Mutations in a nanobody designed against ribonuclease VapC9

The target is ribonuclease VapC9 from an unclassified member of the ANME-2 cluster, possibly a single domain of the protein.

Target sequence: MKVIIDTNAFMIPVQFGVNIFSELERLGYKDHIAPSSVVRELKGLKMLSKGKDKLAANAGFTLSGECRQVITEGPADDAIVELAIEESCAVLTNDKELQERLANKNVAVVYLRGKTHLEIK

Starting nanobody, numbered sequentially along the chain: QVQLQESGGGLVQAGGSLRLSCAASAALSSFDGVGWYRQAPGKERAAAAAAIDDNYTMAADSVKGRFTISRDNAKNTVYLQMNSLKPEDTAVYYCAADDWYGGLDGYWGQGTQVTVSS

Structure prediction before any mutation:
């Protein structure tokens, strides 16, 4: 099954010590998608963030290179919603506003629970 | 070895504008991003704005809406348009370029002083 990974979700491994790829595969998501809009956000966060968040963004950018990259345009949240519908895939995000947009479009949401593991909503 | 040269700093009154330039010795497309950092007296260096490609830029909350970053690829130059300047914008402004892995240890210019008077 396919899953799109949100910008902040790529930062989870450094921020919380959770291996998101292992967790996604445990949940049955083996096709990991990095929209190019998300990759651009990670590059921006690498430059603008400090301390742990900068390390998390740098590691997240590296992890995005291990995903299937798909060319997208515009703001990352809009690109995620459009791509999830077009490719009939889930989205990994903890952003509650994005989760609501995805639920309104009947898109499956994966999220980090308790800072320890991923779950399907 | 990549070189970055800033210009355009100076003294300006509060509410005024300045445009900073950063000329790079390599094509801007060879970097993951080019941006501006600033260091006020007695403070740590902080990011102000970054241009990732021709259509994607980011700015720190403290300057959002006032500072605009842009690129001229033919001249290998990045600009920072600073409007509605405040005394707290007084700092040395540094141009920096990020490469594939090197954000913290990328390429840096020597800095240009911006002073905003009351």
């Amino acid at each position: 099954m396919k899953v799109i990974i949100d910008t902040n979700a790529f930062m989870i491994p450094v921020q919380f010590g959770v291996n998101i790829f292992s967790e996604l595969e445990r949940l049955g998501y083996k096709d990991h998608i990095a929209p190019s809009s998300v990759v651009r956000e990670l590059k921006g966060l690498k430059m603008l963030s400090k301390g742990k968040d900068k390390l998390a963004a740098n590691a997240g950018f590296t992890l995005s290179g291990e995903c299937r990259q798909v060319i997208t345009e515009g703001p990352a949240d809009d690109a995620i919603v459009e791509l999830a519908i077009e490719e009939s895939c889930a989205v990994l995000t903890n952003d509650k506003e994005l989760q609501e947009r995805l639920a309104n479009k009947n898109v499956a949401v994966v999220y980090l629970r308790g800072k320890t593991h991923l779950e399907i909503k | 070895q990549v070189q970055l040269q800033e210009s355009g700093g100076g003294l300006v009154q509060a509410g005024g504008s300045l445009r900073l330039s950063c000329a790079a010795s390599a094509a801007l497309s060879s970097f993951d991003g080019v941006g501006w950092y600033r260091q006020a007296p007695g403070k740590e260096r902080a990011a102000a704005a970054a241009a990732i490609d021709d259509n994607y830029t980011m700015a720190a909350d403290s300057v959002k809406g006032r500072f605009t970053i842009s690129r001229d690829n033919a001249k290998n130059t990045v600009y920072l348009q600073m409007n509605s300047l405040k005394p707290e914008d007084t700092a040395v402004y540094y141009c920096a370029a990020d490469d594939w892995y090197g954000g913290l240890d990328g390429y840096w210019g020597q800095g240009t002083q911006v002073t905003v008077s009351s």

All structures and changes in binding described here come from computation, not from measurement.

The first candidate carries G106→F in CDR3. Once this mutation is considered, binding is expected to increase greatly relative to the starting design. The starting nanobody cannot be placed on the target with confidence, so there are no reliable earlier contacts to compare. In the mutant, F106 lies against target M47 and K54. An aromatic ring suits both the flexible, nonpolar methionine and the hydrocarbon stem of a lysine, and it probably supplies an anchor that glycine cannot. This candidate becomes the reference, the best design so far, on which the next mutation is made.

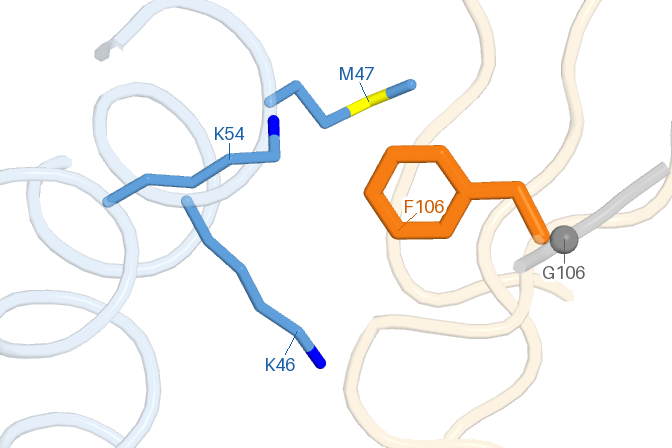
G106→F beside target K46, M47 and K54, with the old residue in gray, the new side chain in orange and the target's residues in blue. The close-ups each come from a single predicted structure, whose polar contacts are dashed; the discussion ignores those that don't recur across predictions.

The next candidate carries A96→L, also in CDR3. Should the binder take this mutation, its predicted affinity falls. Alanine only grazes target M47, whereas leucine rests against it, and the binder gains contacts from A50 to target L48, D98 to target M47 and L104 to target L55. However, binder D53 loses its salt bridge to target R40, and binder G103 and L104 lose their hydrogen bond and packing, respectively, with target K46. The larger side chain appears to shift the interface, adding nonpolar contact at the expense of more useful interactions. A96 is retained.

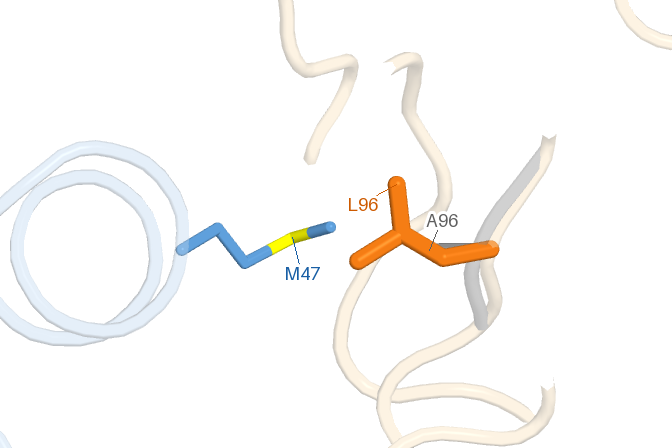
A96→L beside target M47.

With G103→S in place in CDR3, predicted binding is about the same as for the reference. Glycine and serine both make a backbone hydrogen bond to target K46, an interaction that needs no particular side chain. Nearby, binder W100 gains a backbone hydrogen bond to target K46, while binder Y101 meets target F61 and hydrogen-bonds to the backbone of target T62. These additions bring no evident benefit, and the reference is unchanged.

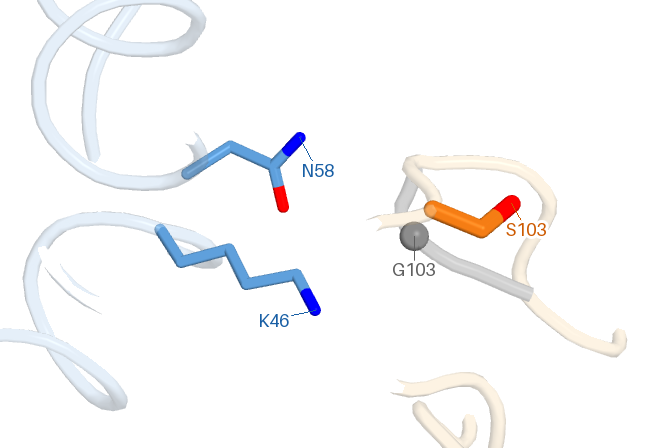
G103→S beside target K46 and N58.

Once the Y56→F + G103→S variant is considered, binding is expected to increase relative to the reference. In CDR2, F56 lies along target R40 and E41 just as the tyrosine does. S103 preserves the backbone hydrogen bond to target K46, and binder G102 gains one to target N58. Because G103→S alone is neutral, the gain plausibly comes from Y56→F or from the pairing, although Y56→F is not tested separately. Removing the hydroxyl may spare the cost of partly burying a polar group while keeping the ring's contacts. Both mutations join G106→F in the new reference.

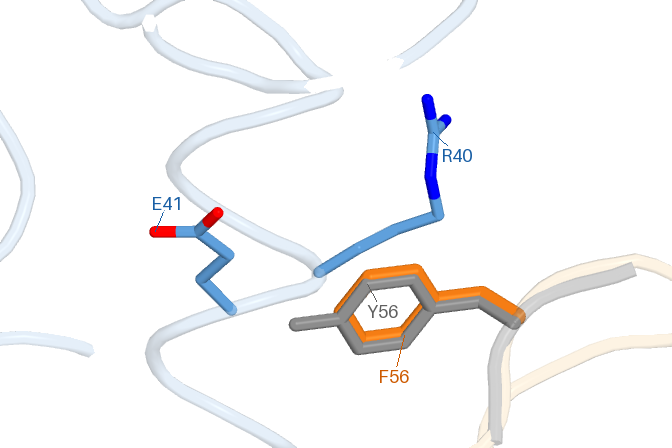
Y56→F beside target R40 and E41.

Should the binder carry G33→I in CDR1, its predicted affinity falls sharply. G33 sits at the edge of contact with target M47, and the isoleucine variant has no dependable modelled position on the target. Although isoleucine is chemically compatible with methionine, there may be no room for a branched side chain here, or the loop may need a backbone shape that glycine allows. The mutation is dropped.

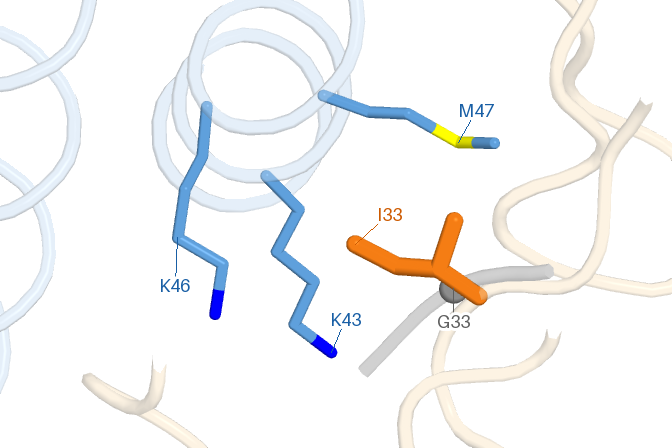
G33→I beside target K43, K46 and M47.

With I52→P in place in CDR2, predicted binding is much weaker than for the reference. Isoleucine spans target R40, K43 and G44, a stretch of helix where the glycine leaves space for a nonpolar side chain to approach closely. Proline keeps only the contact with K43, and a new contact between binder D53 and target R40 does not compensate. The shorter reach of proline probably leaves this surface uncovered, and its constrained backbone may also distort the loop. I52 stays.

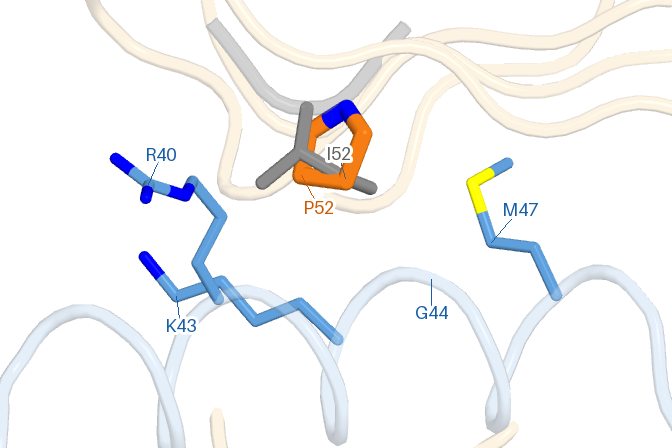
I52→P beside target R40, K43, G44 and M47.

Once the CDR1 variant G35→V is considered, binding is expected to decrease greatly relative to the reference. Like G33, binder G35 makes only marginal contact with target M47, and with valine the complex can no longer be modelled confidently. One interpretation is that the absence of a side chain leaves space for the methionine or for the binder's own neighboring residues. Light contact therefore need not mean that there is a gap to fill. G35 is kept.

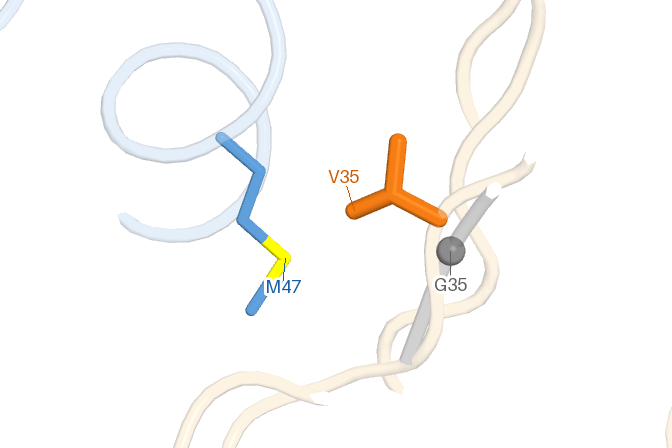
G35→V beside target M47.

Should the binder carry D32→G + L104→Y, its predicted affinity drops steeply. In CDR1, D32 forms a salt bridge with target K43 and lies against K43 and F61, whereas glycine only brushes K43. In CDR3, L104 contacts target K46, K54 and N58, whereas tyrosine keeps only N58. Binder D98 and S103 also lose their packing and backbone hydrogen bond, respectively, with target K46, and binder F106 parts from target K54. Each mutation removes contacts, so this candidate alone cannot apportion the loss. Neither is carried forward.

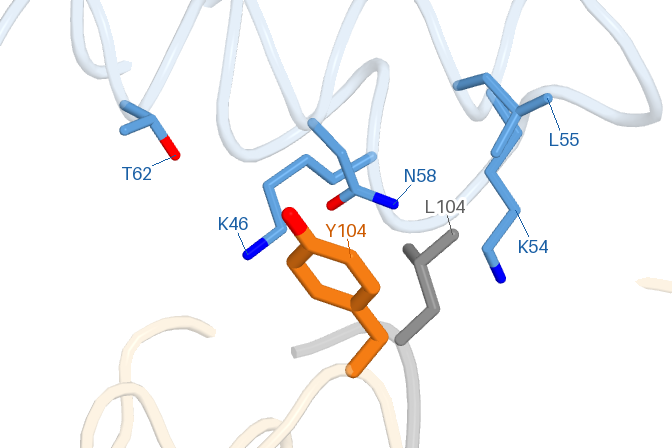
L104→Y beside target K46, K54, L55, N58 and T62.

With L104→F in place, predicted binding is far weaker than for the reference. Phenylalanine retains the leucine's contacts with target K54 and N58 and adds L55, but gives up K46. The surrounding loop loses the packing of D98 against target K46, along with the backbone hydrogen bonds from G102 to target N58 and from S103 to target K46. Hydrophobicity alone is apparently insufficient, and the larger, flat ring may displace CDR3 from the position that these bonds require. The reference keeps L104.

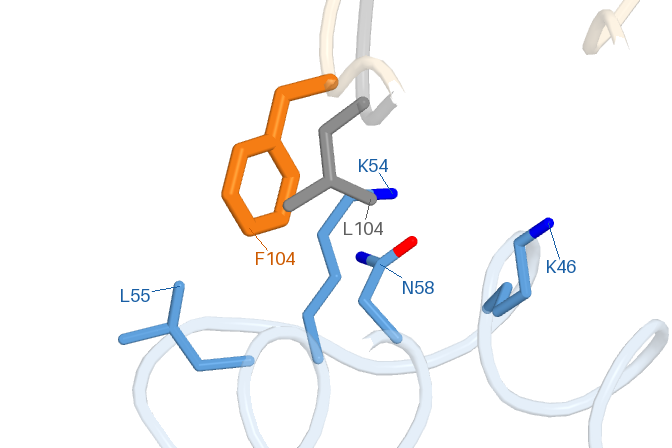
L104→F beside target K46, K54, L55 and N58.

Once the CDR3 variant D98→I is considered, binding is expected to fall well below that of the reference. The aspartate lies against target K46 and forms a salt bridge with it. Isoleucine cannot pair with that charge and contacts target M47 instead, while binder W100 moves against K46. Binder D32 also loses its packing with target K43 and F61, and binder G102 its hydrogen bond to target N58. The salt bridge probably helps to position the loops as well as offsetting the lysine's charge, and nonpolar contact is a poor substitute. D98 is retained.

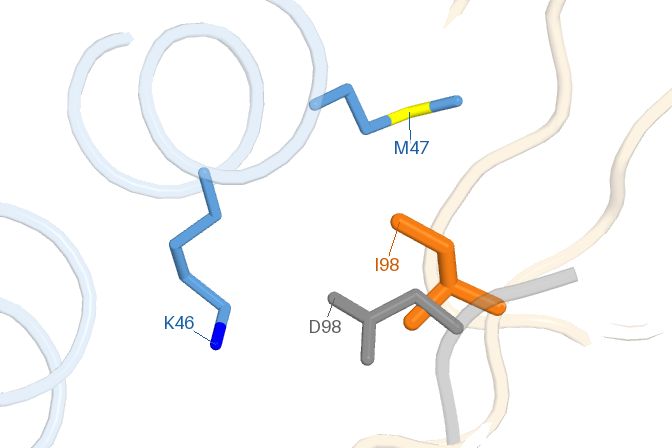
D98→I beside target K46 and M47.

Should the binder carry F106→N, its predicted affinity falls markedly. The phenylalanine's contacts with target M47 and K54 give way to an asparagine with no persistent contact, and binder L104 separates from target K46. A short polar amide cannot cover the same nonpolar surface. Together with the result for G106→F, this supports the view that a large hydrophobic side chain here anchors CDR3. F106 remains.

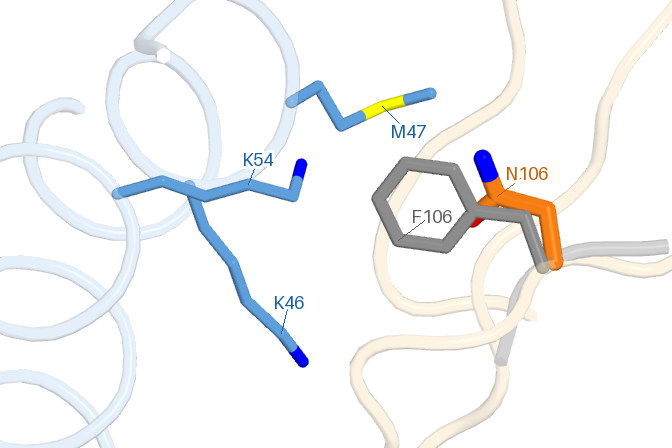
F106→N beside target K46, M47 and K54.

With G33→R in place, predicted binding is much weaker than for the reference. The glycine's slight contact with target M47 is replaced by a model in which the binder's placement is uncertain. Arginine would bring positive charge close to target K43 and K46, but uncharged isoleucine is also strongly disfavored here. Limited space or a need for glycine's backbone freedom is thus the simpler explanation for both results. G33 is kept.

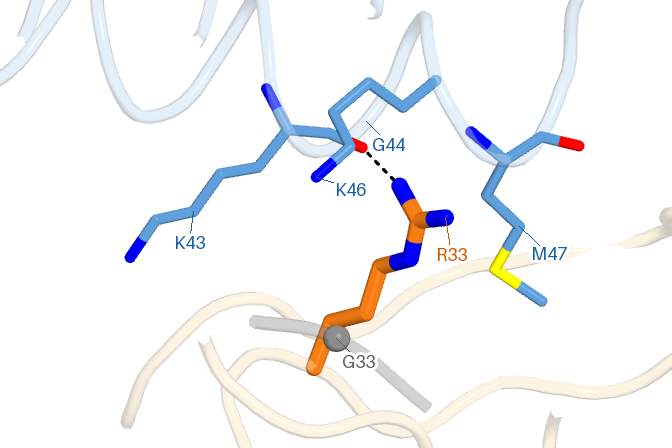
G33→R beside target K43, G44, K46 and M47.

Once the L104→V variant is considered, binding is expected to decrease greatly relative to the reference. Valine only skims target K54, where leucine reaches K46, K54 and N58. Contacts from binder D32 to target F61 and from binder D98 to target K46 disappear, as does the hydrogen bond from binder G102 to target N58. Since both a smaller and a larger hydrophobic residue fare poorly, the site seems to select for the length and shape of leucine. The mutation is not adopted.

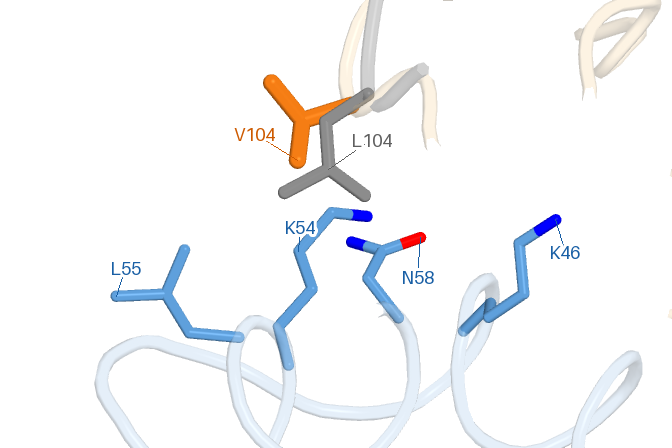
L104→V beside target K46, K54, L55 and N58.

Should the binder carry L104→Y on its own, its predicted affinity falls sharply. Tyrosine holds none of the leucine's contacts with target K46, K54 and N58, and forms no stable new ones. The same interactions of binder D32, D98 and G102 are lost as with valine, again suggesting that L104 seats the surrounding interface. This mutation is enough to produce a large loss without D32→G, so the earlier double mutant leaves the importance of D32 unresolved. The reference is unchanged.

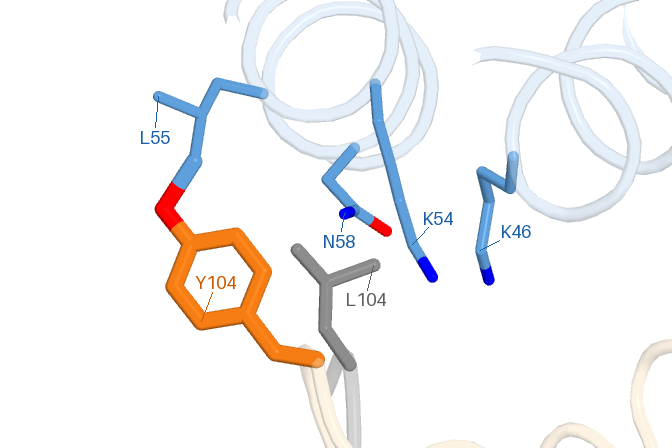
L104→Y beside target K46, K54, L55 and N58.

With F56→W + A59→L in place in CDR2, predicted binding is weaker than for the reference. Tryptophan contacts target R40 and E41 as phenylalanine does, and leucine, like alanine, hardly reaches target L48. Meanwhile, Y37 in the binder's framework loses its packing against target M47. The added bulk gains no new partners and may nudge the binder out of position, but the effect cannot be assigned to either mutation. Both are dropped.

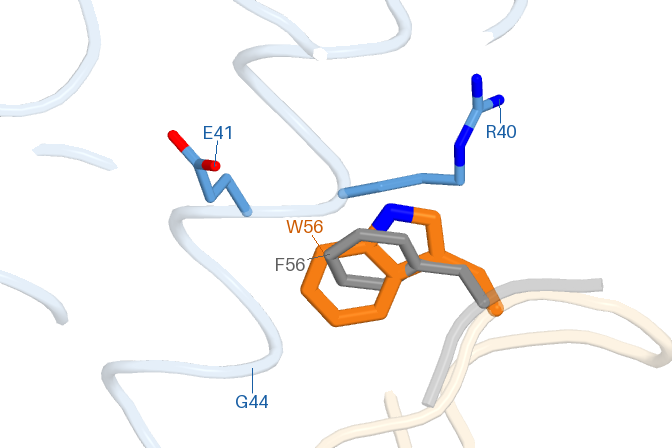
F56→W beside target R40, E41 and G44.

Once the CDR3 variant W100→K is considered, binding is expected to increase relative to the reference. Neither tryptophan nor lysine makes a lasting contact with the target, so the contacts do not explain the gain. Lysine may simply be better suited to a solvent-facing loop position than a large aromatic residue. The mutation is carried forward.

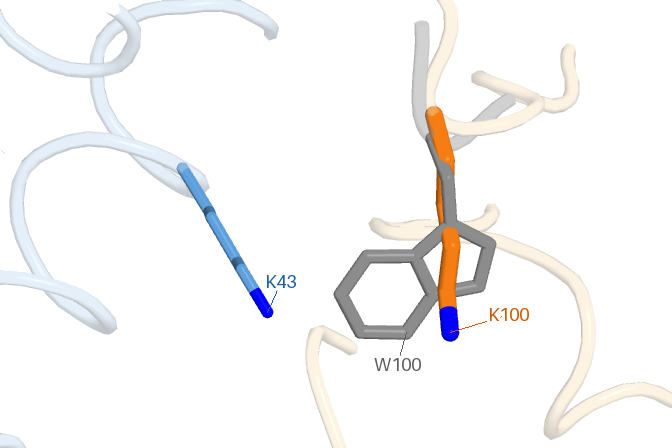
W100→K with target K43.

The best design overall combines Y56→F + W100→K + G103→S + G106→F. It is predicted to bind far better than the starting nanobody, and its interface is modelled with confidence.

Final nanobody: QVQLQESGGGLVQAGGSLRLSCAASAALSSFDGVGWYRQAPGKERAAAAAAIDDNFTMAADSVKGRFTISRDNAKNTVYLQMNSLKPEDTAVYYCAADDKYGSLDFYWGQGTQVTVSS

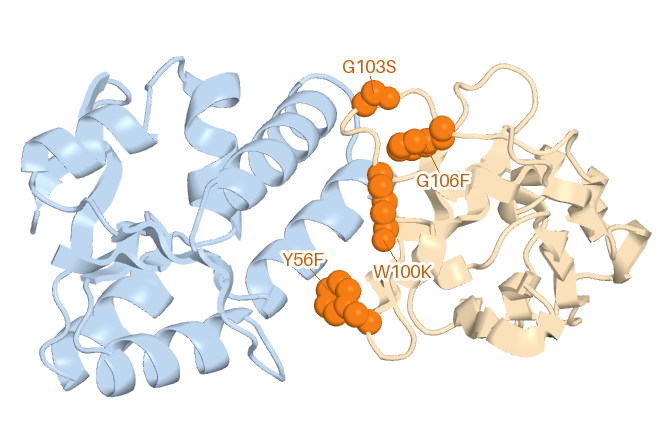
The final complex, with the target in pale blue, the binder in pale orange and the side chains that differ from the start as orange spheres.

On this helical, lysine-rich face of VapC9, the predictions favor well-fitted hydrophobic side chains alongside acidic partners for the lysines. The best-supported binder positions are F106, an aromatic ring over target M47 and K54; L104, a leucine fitted among target K46, K54 and N58; I52, a nonpolar side chain across target R40, K43 and G44; and D98, an acid paired with target K46. Phenylalanine at binder position 56 suits target R40 and E41, and backbone hydrogen bonds from binder G102 and S103 tie CDR3 to target N58 and K46. Lysine is preferred to tryptophan at binder position 100, for reasons that remain uncertain.

Other contacts in the final model are not tested individually. Binder D32 forms a salt bridge with target K43 and touches F61, and binder Y37 lies against target M47 while hydrogen-bonding to its backbone and to target K54. Binder A47, A50 and M58 add nonpolar contact across target G44, L45, M47 and L48.

The predictions disfavor replacing the binder's glycines at 33 and 35 with bulky residues or enlarging A96, even though all three seem to leave room near target M47. They also argue against proline at 52, loss of the acid at 98, a smaller or aromatic residue at 104, a small or polar residue at 106, and enlarging 56 and 59 together. Added nonpolar contact is not favored when it costs the interactions around target K46.